# Designing a minibinder against a RusA family endonuclease

A phenylalanine on a surface helix is the landmark of this site, an aromatic ring among lysines, asparagines and small side chains. The target is a bacterial RusA family crossover junction endodeoxyribonuclease, and the binder is a helical protein of 88 residues. The structures and effects on binding described here all come from computer prediction, and none is measured.

Target sequence: MWFEFLIPKRPVSLQTKNRKNLQSWKNFVCAEACKDWSGAPHSGNELHLTLIYLCDDDPVDVDNIIKPIQDALVGAIYDDDLLISDVESHRRPLTGVFDIAKHPVLLVDGILSGTECVYVRITDAQPLENYLI

Starting binder: NQLEELAERVENVDDEEDFDFFSWAVKFLAAYLQQKPSEKSAKLLADMAEAHFDYYEAEDDDDDDDDLDELFEKLKEKMKEAADFLKQ

The starting binder meets the target mainly through its helix 3, with F19 reaching over from helix 2. Each variant is made from, and compared with, the best design so far, called the reference.

## E57N

Binder E57, on helix 3, hydrogen bonds to target N21. With asparagine in its place, the design ranks about the same, and the reference stays. N57 keeps the bond, which suggests that this contact needs neither the charge nor the full length of glutamate.

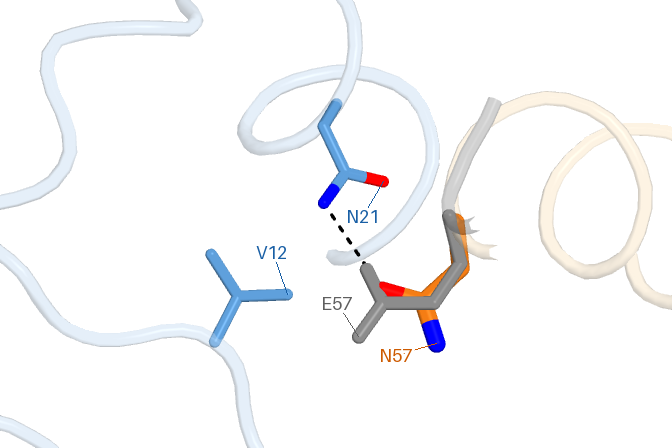
Binder E57N near target V12 and N21, with the old side chain in gray, the new one in orange and target residues in blue. These views use one predicted model apiece and draw its polar contacts as dashes; the text goes by what most predictions agree on, which may be fewer bonds.

## E50M

Binder E50 lies against target K9 and F28 and forms a salt bridge with the lysine. Changing it to methionine weakens the modelled interaction, so the substitution is dropped. M50 still rests on both residues but cannot pair with a charge. Other contacts shift, but the lost salt bridge is the likeliest cause.

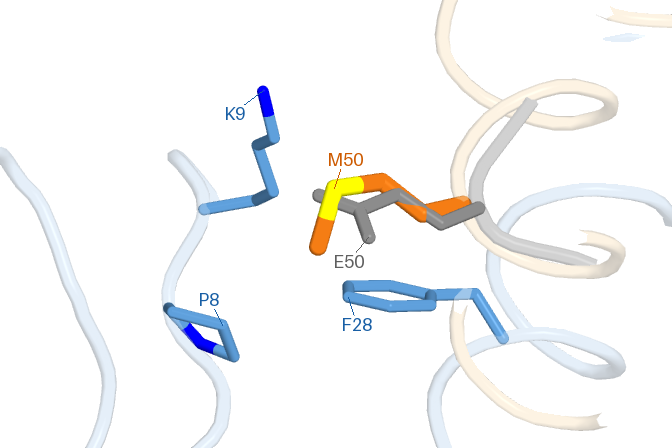
Binder E50M beside target P8, K9 and F28.

## A46M/A49Y

This variant enlarges two alanines of binder helix 3: A46, which contacts target A31 and K35, and A49, which grazes target N27, F28 and A31. It ranks far worse and is set aside. The prediction gives no reliable binding arrangement from which to read new contacts. Tyrosine may be too bulky so close to the target helix, though the methionine could also contribute.

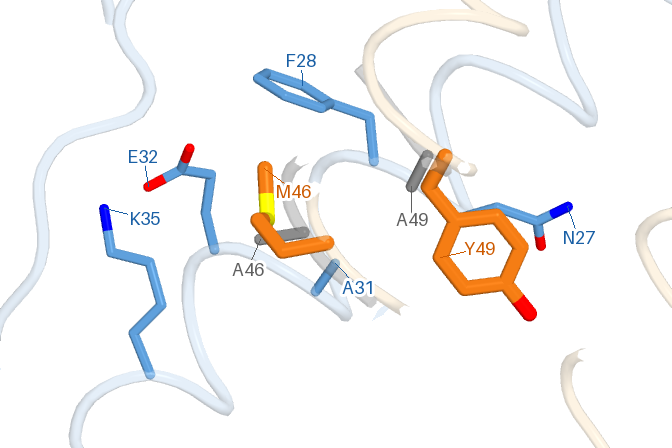
Binder A46M/A49Y with target N27, F28, A31, E32 and K35.

## F19A/A46Y

Binder F19, which rests on target K20, becomes alanine, while binder A46, next to target A31 and K35, becomes tyrosine. The pair is computed to be about neutral and is not kept. A19 hardly reaches the target, whereas Y46 spreads over target F28, A31, E32 and K35 and hydrogen bonds to E32. A gain at one position may offset a loss at the other.

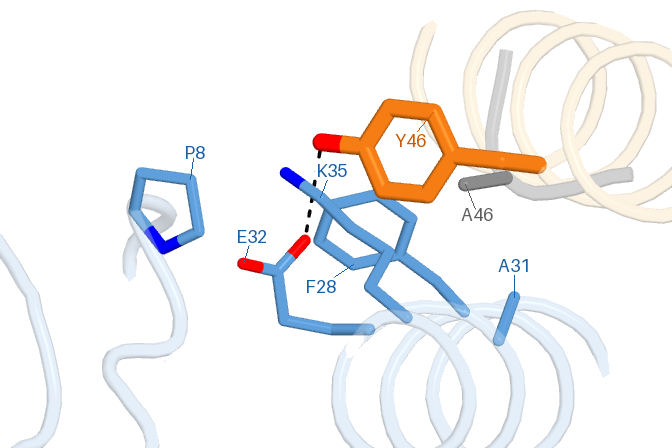
Binder A46Y with target P8, F28, A31, E32 and K35.

## E50D/E57D

Two binder glutamates each lose a methylene group: E50, the partner of target K9 and F28, and E57, the partner of target N21. The modelled interaction gets much weaker, and the reference is unchanged. D50 retains the salt bridge but no longer lies snugly against K9 and F28, and D57 loses its hydrogen bond. Since the similarly short asparagine is tolerated at 57, reduced reach at 50 is the more plausible cause.

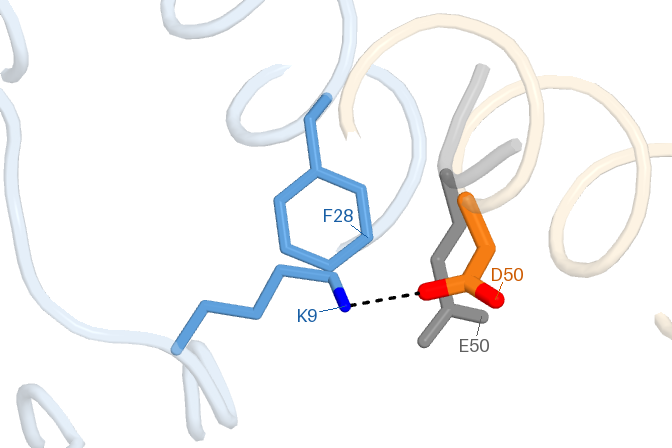
Binder E50D beside target K9 and F28.

## S23N

Binder S23, on helix 2, has no lasting contact with the target. Asparagine here is expected to help, and this variant becomes the reference. N23 hydrogen bonds to target N27, while binder A46 loses its contact with target A31. The longer side chain probably spans a gap that serine cannot, and its amide, able to donate and accept hydrogen bonds, suits the amide opposite.

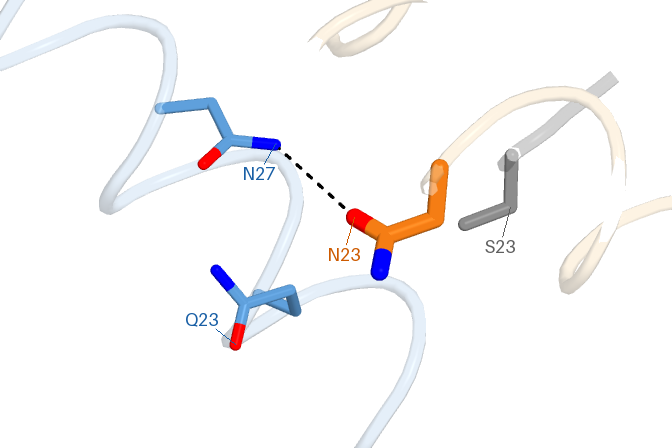
Binder S23N near target Q23 and N27.

## H52F/F53M

Binder H52 sits against target S24, and its neighbor F53 lies among target K9, V12, S24, W25 and F28. Replacing them with phenylalanine and methionine is computed to be highly unfavorable, and both substitutions are discarded. The binder can no longer be placed with confidence. A flexible methionine may fill the space of the flat ring poorly, but its effect cannot be separated from that of H52F.

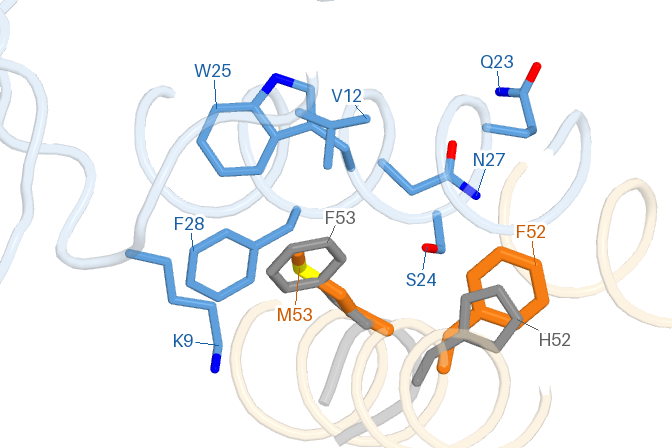
Binder H52F/F53M among target residues including K9, V12, S24, W25 and F28.

## F19L/A42G

In the reference, binder F19 leans on target K20 and Q23, and binder A42 just brushes target C34 and K35. With leucine and glycine at these positions, the design ranks worse and is not carried forward. L19 makes no persistent contact, and G42 only skims K35. Binder D20 gains a salt bridge to target K20, but binder N23 loses its bond to target N27. Helix 2 may sit differently without the ring, or glycine may loosen helix 3.

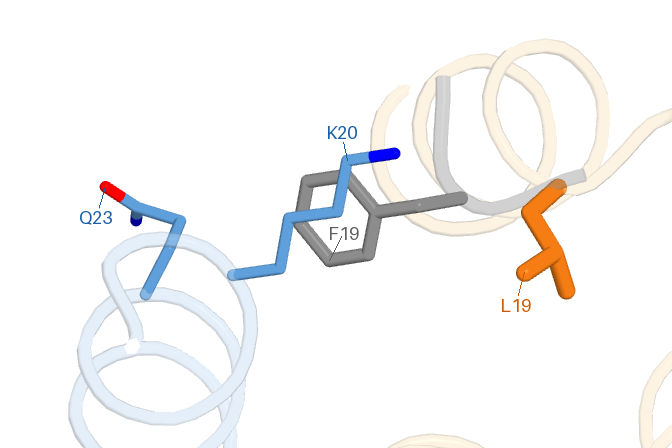
Binder F19L near target K20 and Q23.

## A49S/E50D

Binder A49 and E50 both touch target F28, and E50 also lies along target K9 and pairs with its charge. Serine and aspartate here are expected to hurt greatly, so the reference stands. No dependable model of the complex emerges. The result echoes the earlier E50D variant and fits a need for glutamate's length, although a polar hydroxyl facing the target's ring may add its own cost.

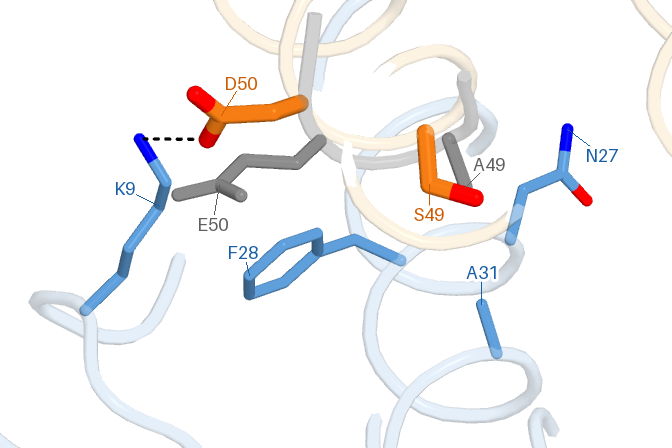
Binder A49S/E50D with target K9, N27, F28 and A31.

## A46E/F53I

Binder A46, in contact with target K35, becomes glutamate, and binder F53, surrounded by target K9, V12, S24, W25 and F28, becomes isoleucine. The variant ranks far worse and is dropped. Its position on the target is too uncertain to assign contacts. A branched isoleucine probably cannot cover the same surface as phenylalanine, and the new glutamate might also be repelled by target E32.

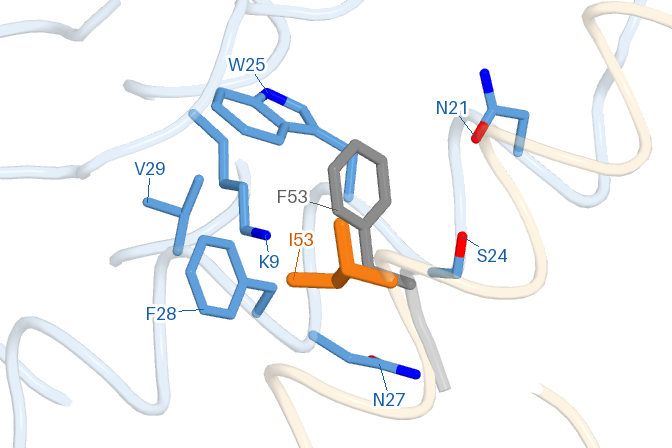
Binder F53I, with the variant overlaid on the reference's pose, among target residues including K9, S24, W25 and F28.

## A46G/D60A

This variant trims binder A46, which touches target K35, and binder D60, which contacts and hydrogen bonds to target N18. The modelled interaction gets stronger, and both substitutions enter the reference. A60 nestles against target N18 and N21, while G46 only grazes target E32 and K35. Elsewhere, binder Q34 meets target C34 and binder Y56 meets target S24. Smaller side chains may let the binder settle closer, but neither substitution can be credited alone.

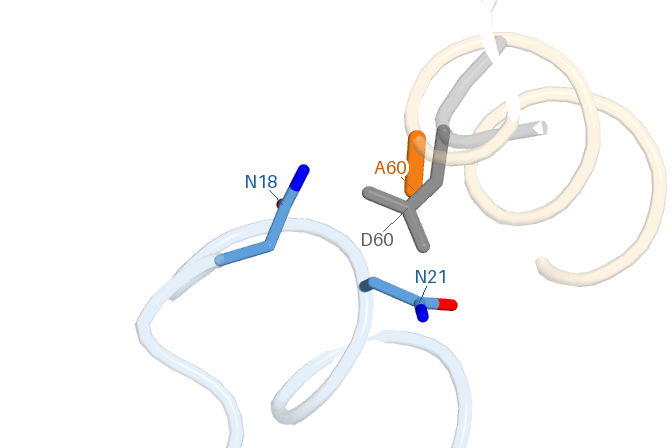
Binder D60A beside target N18 and N21.

## F19N/K27D

On binder helix 2, F19 rests on target K20 and Q23, and K27 lightly touches target Q23 and N27. Asparagine and aspartate in their places are computed to be strongly unfavorable and are not kept. D27 hydrogen bonds to target N27, but binder N23 loses its own bond there, N19 scarcely reaches target K20, and binder Q34 leaves target C34. Losing the ring with too little in return may unsettle helix 2, as may reversing the charge at 27.

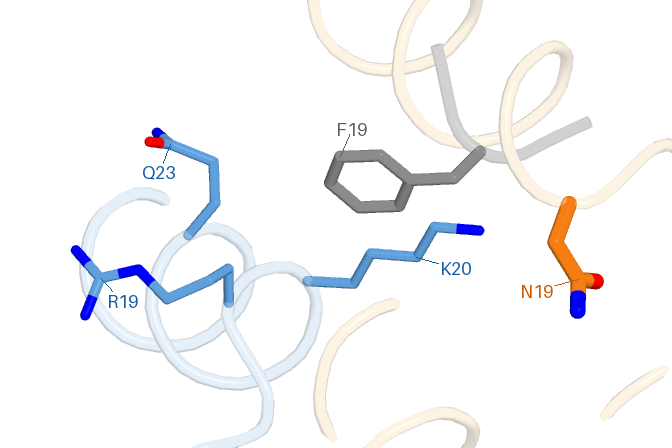
Binder F19N near target R19, K20 and Q23.

## H52T/E57L

Binder H52 contacts target S24, while binder E57 now only skirts target R10 and N21. Threonine and leucine leave the modelled interaction much as it is, and the reference holds. T52 has only slight contact with S24, as does L57 with N21, and binder V26 comes against target N27. Neither original side chain seems essential, which points more toward F53M in the earlier H52F/F53M pair.

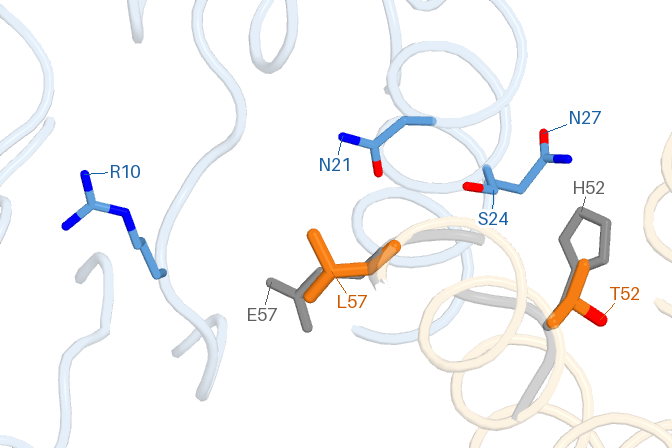
Binder H52T/E57L with target R10, N21, S24 and N27.

## D54N/E57S

This pair removes the charges of binder D54, salt bridged to target K9, and binder E57, at the edge of target R10 and N21. The ranking is essentially unchanged, and so is the reference. N54 hydrogen bonds to K9, and S57 brushes N21. A neutral partner at 54 may suffice because binder E50 still supplies a negative charge to the lysine.

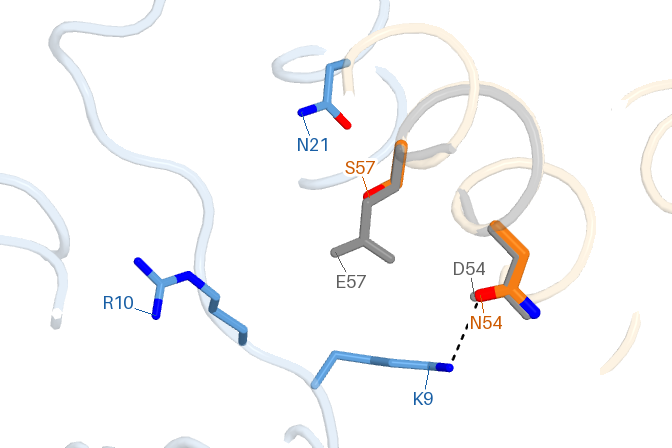
Binder D54N/E57S with target K9, R10 and N21.

## K27Q/F72L

Binder K27 makes only glancing contact with target Q23 and N27, and binder F72, on helix 4, has no consistent target contact. With glutamine and leucine, the design ranks better and becomes the reference. Q27 joins binder N23 in hydrogen bonding to target N27, while L72 stays off the interface. The added bond is the likeliest explanation, though an indirect effect of F72L cannot be excluded.

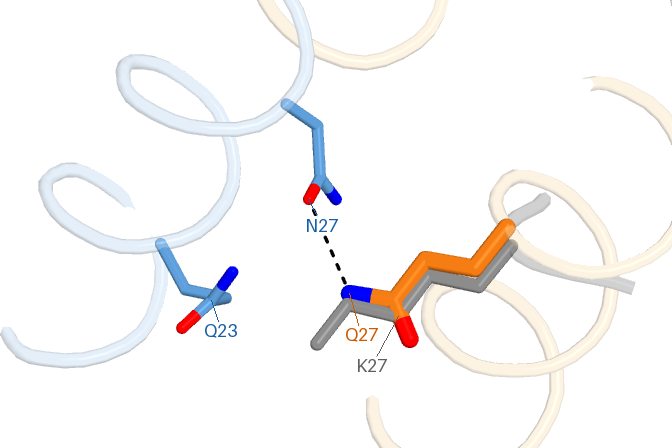
Binder K27Q near target Q23 and N27.

## E57L/D65E

Binder E57 lies at the fringe of target R10 and N21, and binder D65, on helix 4, has no regular contact with the target. Leucine and glutamate are expected to make little difference and are not adopted. L57 only grazes N21, and E65 gains no partner, consistent with both positions being peripheral.

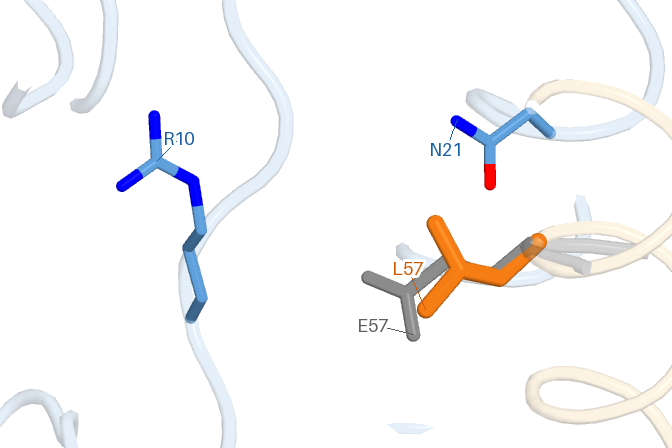
Binder E57L near target R10 and N21.

## S23N/K27Q/A46G/D60A/F72L together

The best design overall carries these five substitutions. It ranks far better than the starting binder, and its interface is predicted with confidence.

Final binder: NQLEELAERVENVDDEEDFDFFNWAVQFLAAYLQQKPSEKSAKLLGDMAEAHFDYYEAEADDDDDDDLDELLEKLKEKMKEAADFLKQ

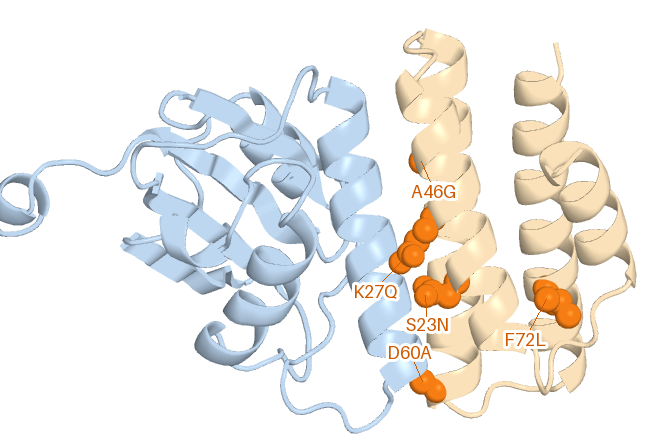
The whole final complex, with the target in pale blue, the binder in pale orange and side chains that differ from the start as orange spheres.

## What the predictions favor

At the center of the interface, the predictions favor a helix that covers target K9 and F28. Binder F53 supplies an aromatic ring that also reaches target V12, S24 and W25. Binder E50 offers both a negative charge and enough length to lie against the target, and a small A49 sits on target F28. Binder position 54 accepts an acid or its amide, 52 tolerates threonine, and 57 takes polar or nonpolar side chains. Glycine at 46 and alanine at 60 are favored as a pair.

On binder helix 2, the predictions favor neutral amides at 23 and 27 facing target N27, with the clearest evidence at 23. Binder F19, against target K20 and Q23, appears worth keeping, since its replacement breaks even only alongside A46Y.

The changes to avoid are removing the charge of binder E50 and, on the evidence of paired substitutions only, shortening E50, replacing F53 with an aliphatic side chain, making 49 bulky or polar, or placing aspartate at 27.